The starting design is a nanobody modelled against a PH domain-containing protein from Pseudomonadota, where it sits on a mostly helical surface.

Target: MDQRDEKRAWVTAIMTFIETQPYDPDRCARYVYTEALDAQAYRYRDRRLDTLLDTIGGMSAGDEFHYSRDELVEMLRSYLRDAE

Starting design: QVQLVESGGGSVQPGESLRLSCQASGRIYGVPVLAWYRQAPGKQRELVARITVLGRIEYGDSAWGRFTISRDNTRNTVYLQMTSLNVEDTAVYYCNGKRPILFSGLRVEEYWGRGTQVTVSS

Backbone model:
Amino acid sequence: MDQRDEKRAWVTAIMTFIETQPYDPDRCARYVYTEALDAQAYRYRDRRLDTLLDTIGGMSAGDEFHYSRDELVEMLRSYLRDAE
Amino acid sequence: QVQLVESGGGSVQPGESLRLSCQASGRIYGVPVLAWYRQAPGKQRELVARITVLGRIEYGDSAWGRFTISRDNTRNTVYLQMTSLNVEDTAVYYCNGKRPILFSGLRVEEYWGRGTQVTVSS
């Protein structure tokens, strides 16, 4: 029931998805958007998490918003390090 | 809430060079699309250069051959290296950024800096 643990489990799941699948920005965006809605992740009012979700989910807005796989993984790892 | 802060403007003589910088803050993961625009007195604001996080670049007609845009994603900073400046380059130079927002439907949010004056005169 700890929100910190919930958020960390969430970010870890996203990172695992990106690391274990062939990289496809649109698939990543769709996965994150769907998972964020199902878990109501915006309810935590965590600006860092909200920015991360917008960044990854927002890749569906056009190729100009795409990040590389390594950049996304580093963003997710950075979130987990700071949330310790 | 992205904030864009320009620096590096000033007064120079024709033929000289300047380097503009723009620091994006307020978001940890940066701004995926960054650009420089300029507006000379009595003219419309025009694109100078645009760069994406993956390094795709678009130059406006005014920048062709003389200006170079680059970015440092780890510092969330975009640069405009201007060389061979002439009087027609006198303008306010604005930093611009775009990022998507998903919270209440997908949309693109746009941010503008306050601008930095570049003046080229003898």

Numbering is sequential along each chain, not by an antibody scheme. CDR1 lies near target Thr51 and Met75, CDR2 follows target Glu64 to Ser68, and CDR3 stretches from target Phe65 across Asp54 to Tyr33 and Tyr42. Every structure and binding outcome here is a computational prediction, not a measurement. Each variant is compared with the best design so far, the parent sequence, and substituted residues always belong to the binder.

The first variant changes Ile28 to Thr in CDR1 and Val53 to Asn in CDR2, where the old residues touch target Arg48 and Tyr67, respectively. The pair is predicted to be harmless, without a gain, and the parent stays. Thr28 only grazes target Arg47, while Asn53 adds a hydrogen bond to target Tyr67, perhaps offsetting the lost packing.

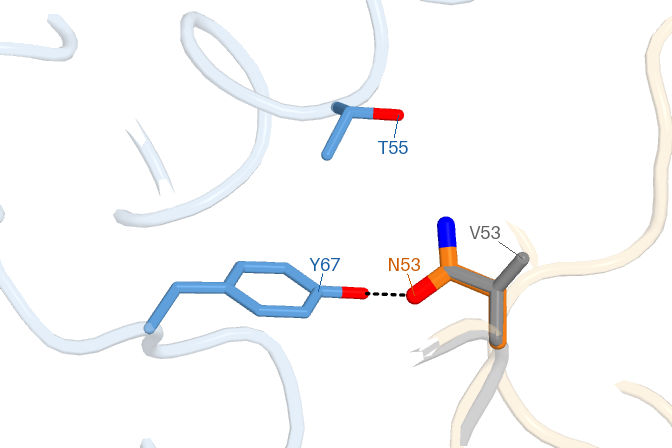
Val53 to Asn near target Thr55 and Tyr67, with the old binder overlaid on the new pose (old side chain gray, new orange, target blue). Dashes in these pictures mark polar contacts in a single prediction; the discussion ignores those that don't recur across predictions.

In CDR3, Leu102 goes to Ile. The leucine contacts target Tyr33, Asp54 and Gly57, and its backbone hydrogen-bonds to Asp54. The modelled interface improves, and Ile102 is carried forward. It keeps these contacts and also reaches target Tyr42 and Leu53, so its branching probably fits this largely hydrophobic patch better.

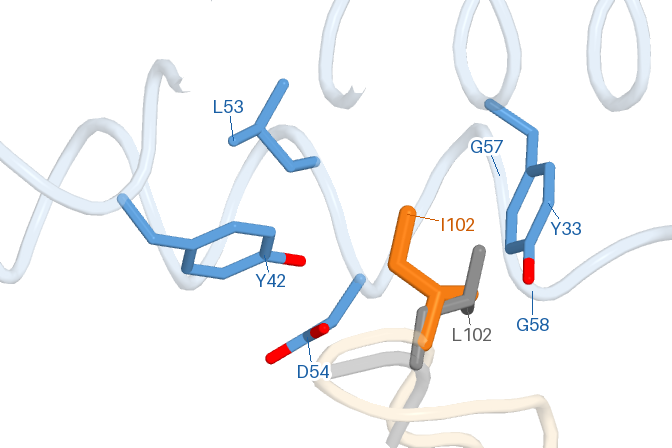
Leu102 to Ile among target Tyr33, Tyr42, Leu53, Asp54 and Gly57.

Val53 to Asp places a charge where valine rests against target Tyr67. Predicted affinity is lower, and the parent stays. Asp53 hydrogen-bonds to the tyrosine but no longer lies against it, and binder Ile101 loses target Asp54. The new bond may not repay the cost of taking a carboxylate out of water.

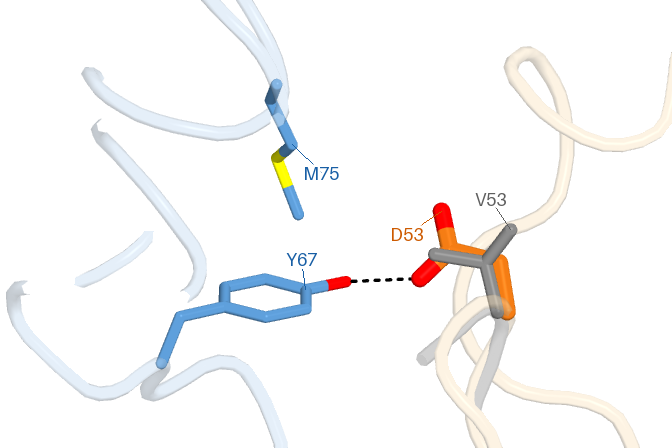
Val53 to Asp near target Tyr67 and Met75, with the old binder overlaid on the new pose.

Next come Pro100 to Arg and Gly105 to Thr, both in CDR3. The proline sits against target Gly58 and Phe65, and the glycine skims target Tyr33. The modelled interface deteriorates sharply, and both are discarded. No reliable pose emerges, so neither the new contacts nor each substitution's share can be read.

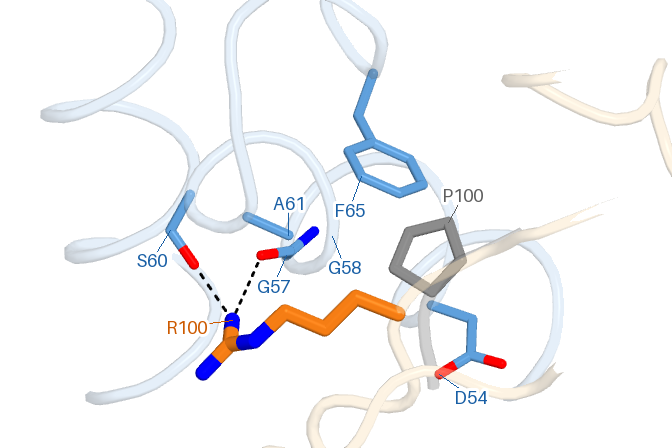
Pro100 to Arg near target Asp54, Gly58 and Phe65.

Pro100 to Gln changes only the residue lying on target Gly58 and Phe65. This is predicted to be very harmful, again leaving the binder without a dependable placement, and is dropped. Proline plausibly both stiffens the loop and fits the tight space over the target glycine.

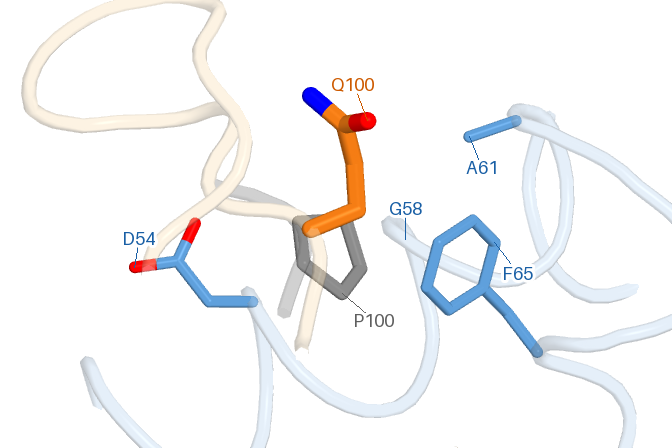
Pro100 to Gln near target Gly58, Ala61 and Phe65.

Pro32 to Asn in CDR1 is combined with Val53 to Asp. Both old residues touch target Tyr67, and the proline also meets target Phe65. Predicted affinity is higher, and both enter the parent sequence. Asn32 hydrogen-bonds to target Thr55 and Tyr67, while Asp53 both bonds to and lies against that tyrosine. Binder Arg50 gains a salt bridge to target Glu64 as binder Val33 and Thr52 ease away from it. Since Asp53 alone was unfavorable, the benefit probably comes from Asn32 or from the pairing.

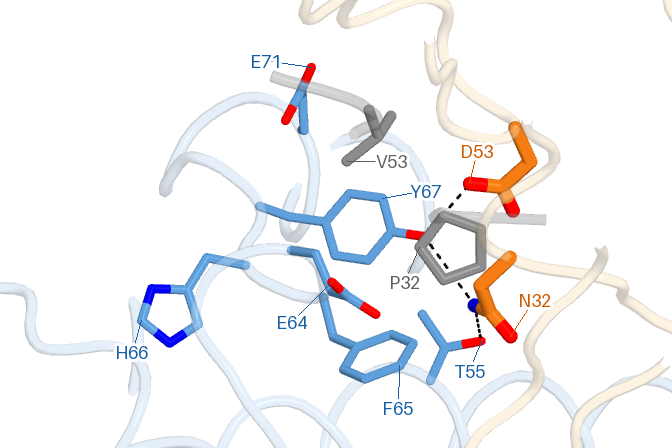
Pro32 to Asn and Val53 to Asp near target Thr55, Phe65 and Tyr67.

CDR3's Arg99, salt-bridged to target Asp54 at the start but only brushing it in this parent, changes to Ile. The modelled interface deteriorates, so arginine stays. Ile99 finds no stable partner, and binder Asn32 loses its bond to target Tyr67. Even a loosely placed positive charge may help beside the aspartate.

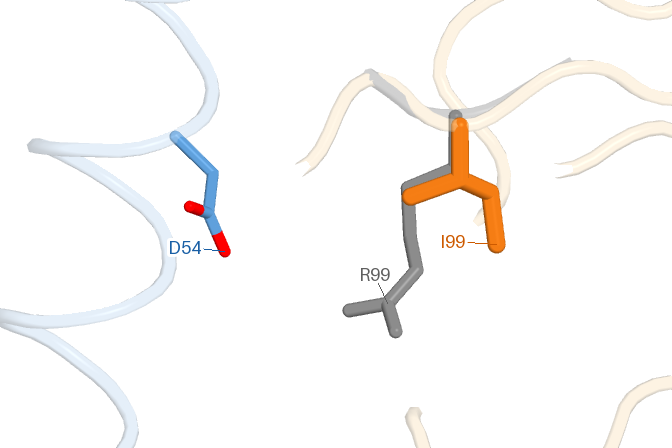
Arg99 to Ile beside target Asp54.

Pro100 to Glu sets an acid where the ring meets target Gly58 and Phe65. Predicted affinity is far lower, and the variant, which has no trustworthy pose, is set aside. Positive, neutral and negative replacements have now fared alike, suggesting that proline's shape and rigidity matter more than charge.

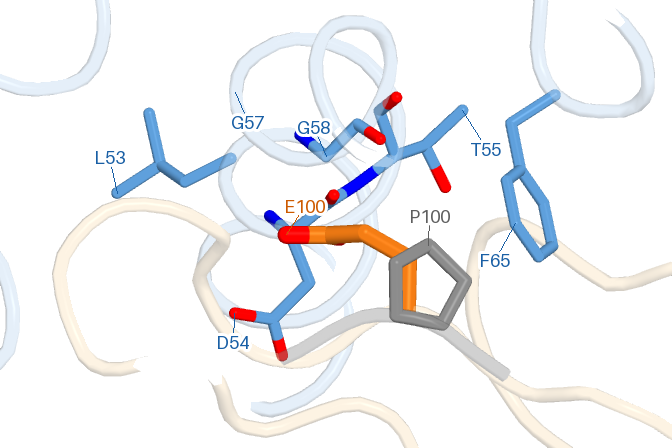
Pro100 to Glu near target Asp54, Gly58 and Phe65, with the variant overlaid on the earlier pose.

Lys98 to Tyr replaces a CDR3 residue that lies against target Glu64 and Phe65 and forms a salt bridge with the glutamate. The substitution is predicted to be very harmful and is not kept. The complex cannot be placed with confidence. A bulky, neutral ring presumably cannot supply lysine's slender reach and charge.

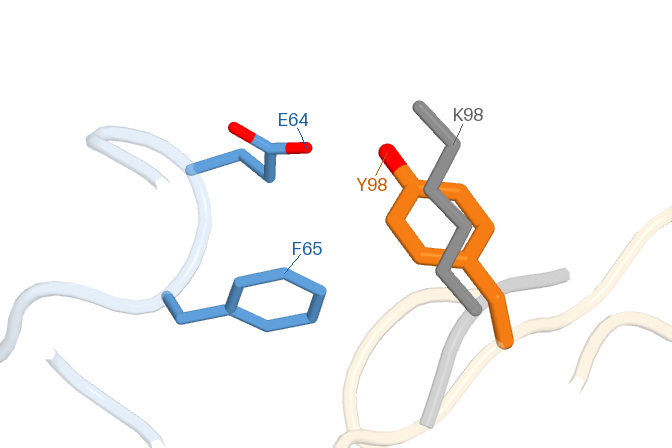
Lys98 to Tyr beside target Glu64 and Phe65.

In CDR2, Leu54 to Tyr alters a side chain touching target Tyr67, Glu71 and Met75. The modelled interface improves, and Tyr54 joins the parent sequence. Its partners are unchanged, so the contacts alone do not explain the gain, though a broad ring may cover them more fully.

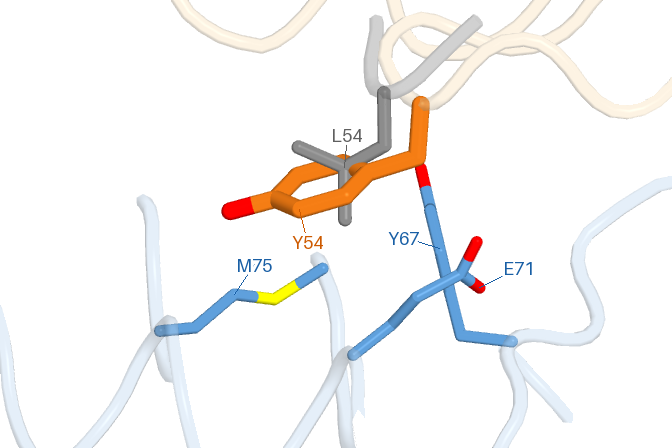
Leu54 to Tyr against target Tyr67, Glu71 and Met75.

Thr52 to Ile and Arg56 to Lys are both in CDR2. The threonine lightly touches target Glu64 and Tyr67, and the arginine hydrogen-bonds to the backbone of target Asp63, Glu64 and His66. Predicted affinity is much lower, and neither is retained. Ile52 presses against target Glu64, Lys56 has no lasting contact, and binder Arg50 loses its salt bridge. Lysine likely cannot reproduce arginine's spread of hydrogen bonds, but either substitution could be responsible.

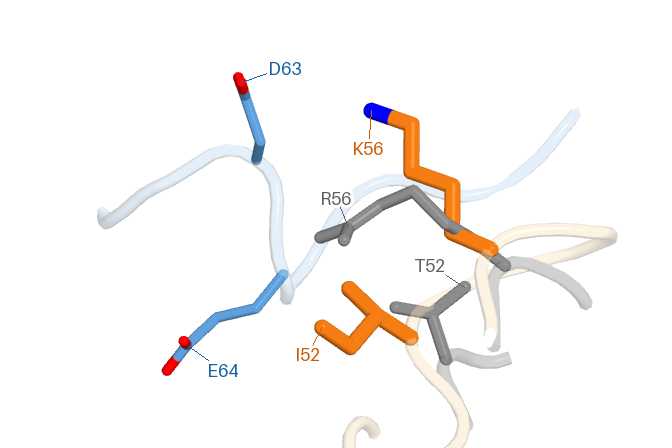
Thr52 to Ile and Arg56 to Lys near target Asp63 and Glu64, with the old binder overlaid on the new pose.

Thr52 to Leu changes just the residue skirting target Glu64 and Tyr67. The modelled interface deteriorates badly, and threonine stays. Leu52 hardly reaches the glutamate, while binder Asp53 loses target Tyr67 and binder Tyr54 loses target Glu71. A larger hydrophobic residue seems to disturb its neighbors, which may also apply to Ile52.

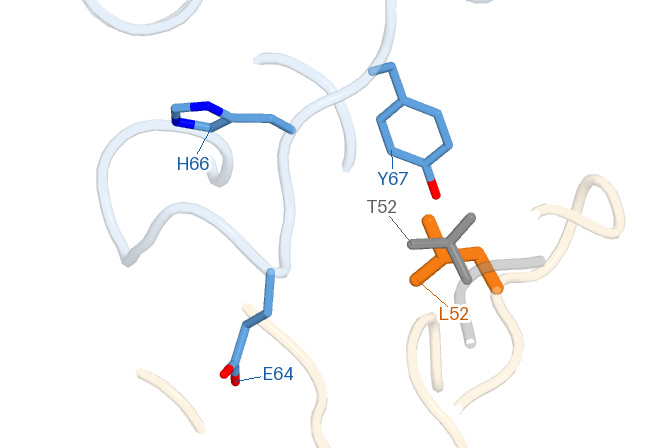
Thr52 to Leu near target Glu64, His66 and Tyr67.

Gly30 to Leu adds a side chain where CDR1 grazes target Thr51. Predicted affinity is essentially unchanged, and the parent stays. Leu30 and binder Tyr29 both settle against that threonine, while binder Leu106 loses target Ser60. There appears to be room here, but little reward for filling it.

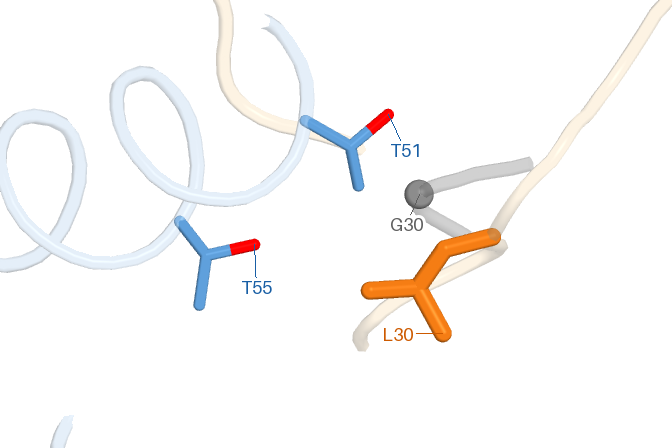
Gly30 to Leu near target Thr51 and Thr55.

Val108 to Ser changes a CDR3 residue resting on target Phe65. It is predicted to be very harmful and is discarded. Ser108 still touches the ring, but the binder shifts, losing the hydrogen bonds of its Asn32 and the salt bridge of its Arg50. Valine's nonpolar bulk probably helps hold the pose.

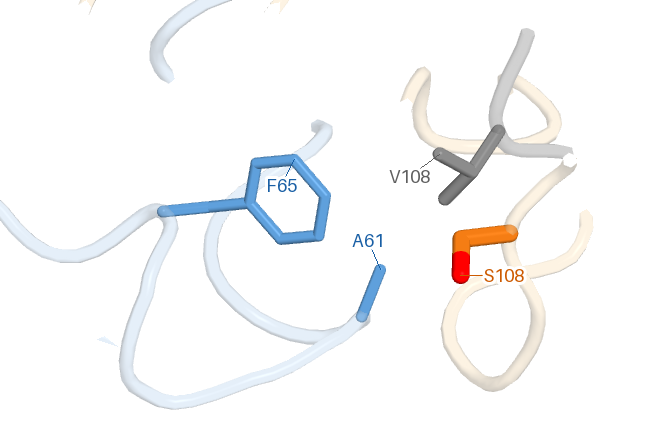
Val108 to Ser near target Ala61 and Phe65.

Arg56 to Gln comes with Ile101 to Asn in CDR3. The arginine bonds to the target backbone at Asp63, Glu64 and His66, and the isoleucine leans on target Asp54. The modelled interface deteriorates severely, and the parent stays. Gln56 bonds to target Glu71 instead, and Asn101 scarcely meets the aspartate. Both give up their former contacts, so the cause cannot be assigned to one.

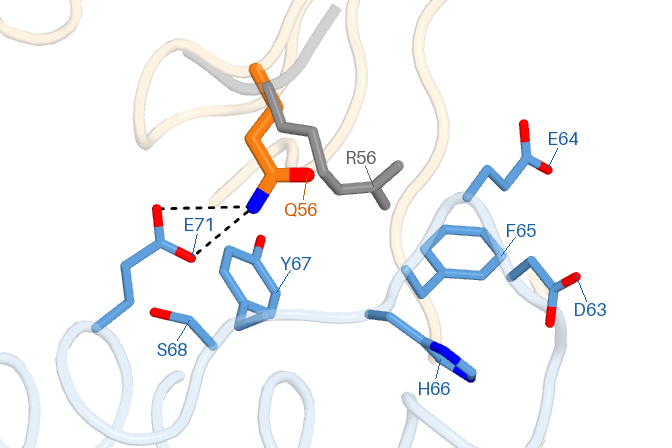
Arg56 to Gln near target Asp63, Glu64, His66 and Glu71.

Ile102 to Gln puts an amide where isoleucine contacts target Tyr33, Tyr42, Leu53 and Gly57. Predicted affinity is lower, so isoleucine stays. Gln102 hydrogen-bonds to target Tyr42 and the backbone of target Leu53, but these bonds apparently do not replace nonpolar packing against the same residues.

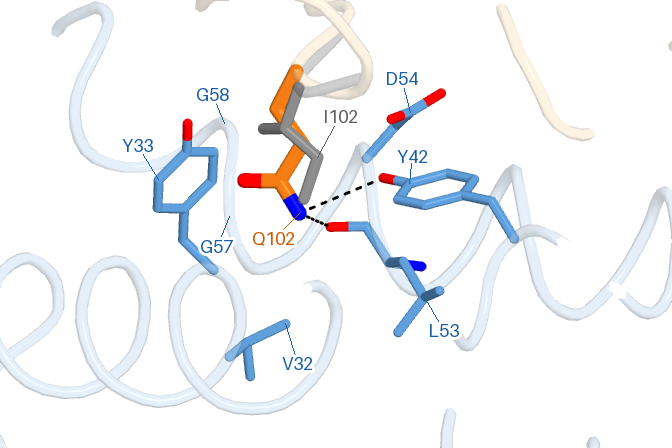
Ile102 to Gln among target Tyr33, Tyr42, Leu53 and Gly57.

The best design overall carries Pro32 to Asn, Val53 to Asp, Leu54 to Tyr and Leu102 to Ile. Its interface is confidently modelled, and its predicted affinity is far higher than at the start.

Final design: QVQLVESGGGSVQPGESLRLSCQASGRIYGVNVLAWYRQAPGKQRELVARITDYGRIEYGDSAWGRFTISRDNTRNTVYLQMTSLNVEDTAVYYCNGKRPIIFSGLRVEEYWGRGTQVTVSS

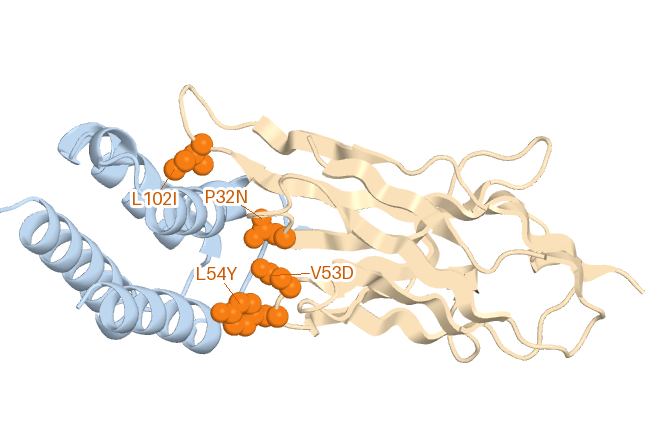
The final complex, with the target pale blue, the binder pale orange and the substituted side chains as orange spheres.

Against this target, the predictions favor compact nonpolar residues in CDR3: Pro100 over target Gly58 and Phe65, Val108 on that phenylalanine, and Ile102 beside target Tyr33, Tyr42 and Leu53. They favor positive charges facing the target's acids, with Lys98 and Arg50 at target Glu64 and Arg99 at target Asp54. Around target Tyr67, they favor an aromatic Tyr54 and hydrogen bonds from Asn32 and Asp53 together. Binder Arg56 looks worth keeping for its backbone bonds, although it was never changed alone. The models argue against long polar replacements for Pro100, polar residues at binder positions 102 and 108, larger hydrophobic ones at 52, removing the charge at 98 or 99, and introducing Asp53 on its own.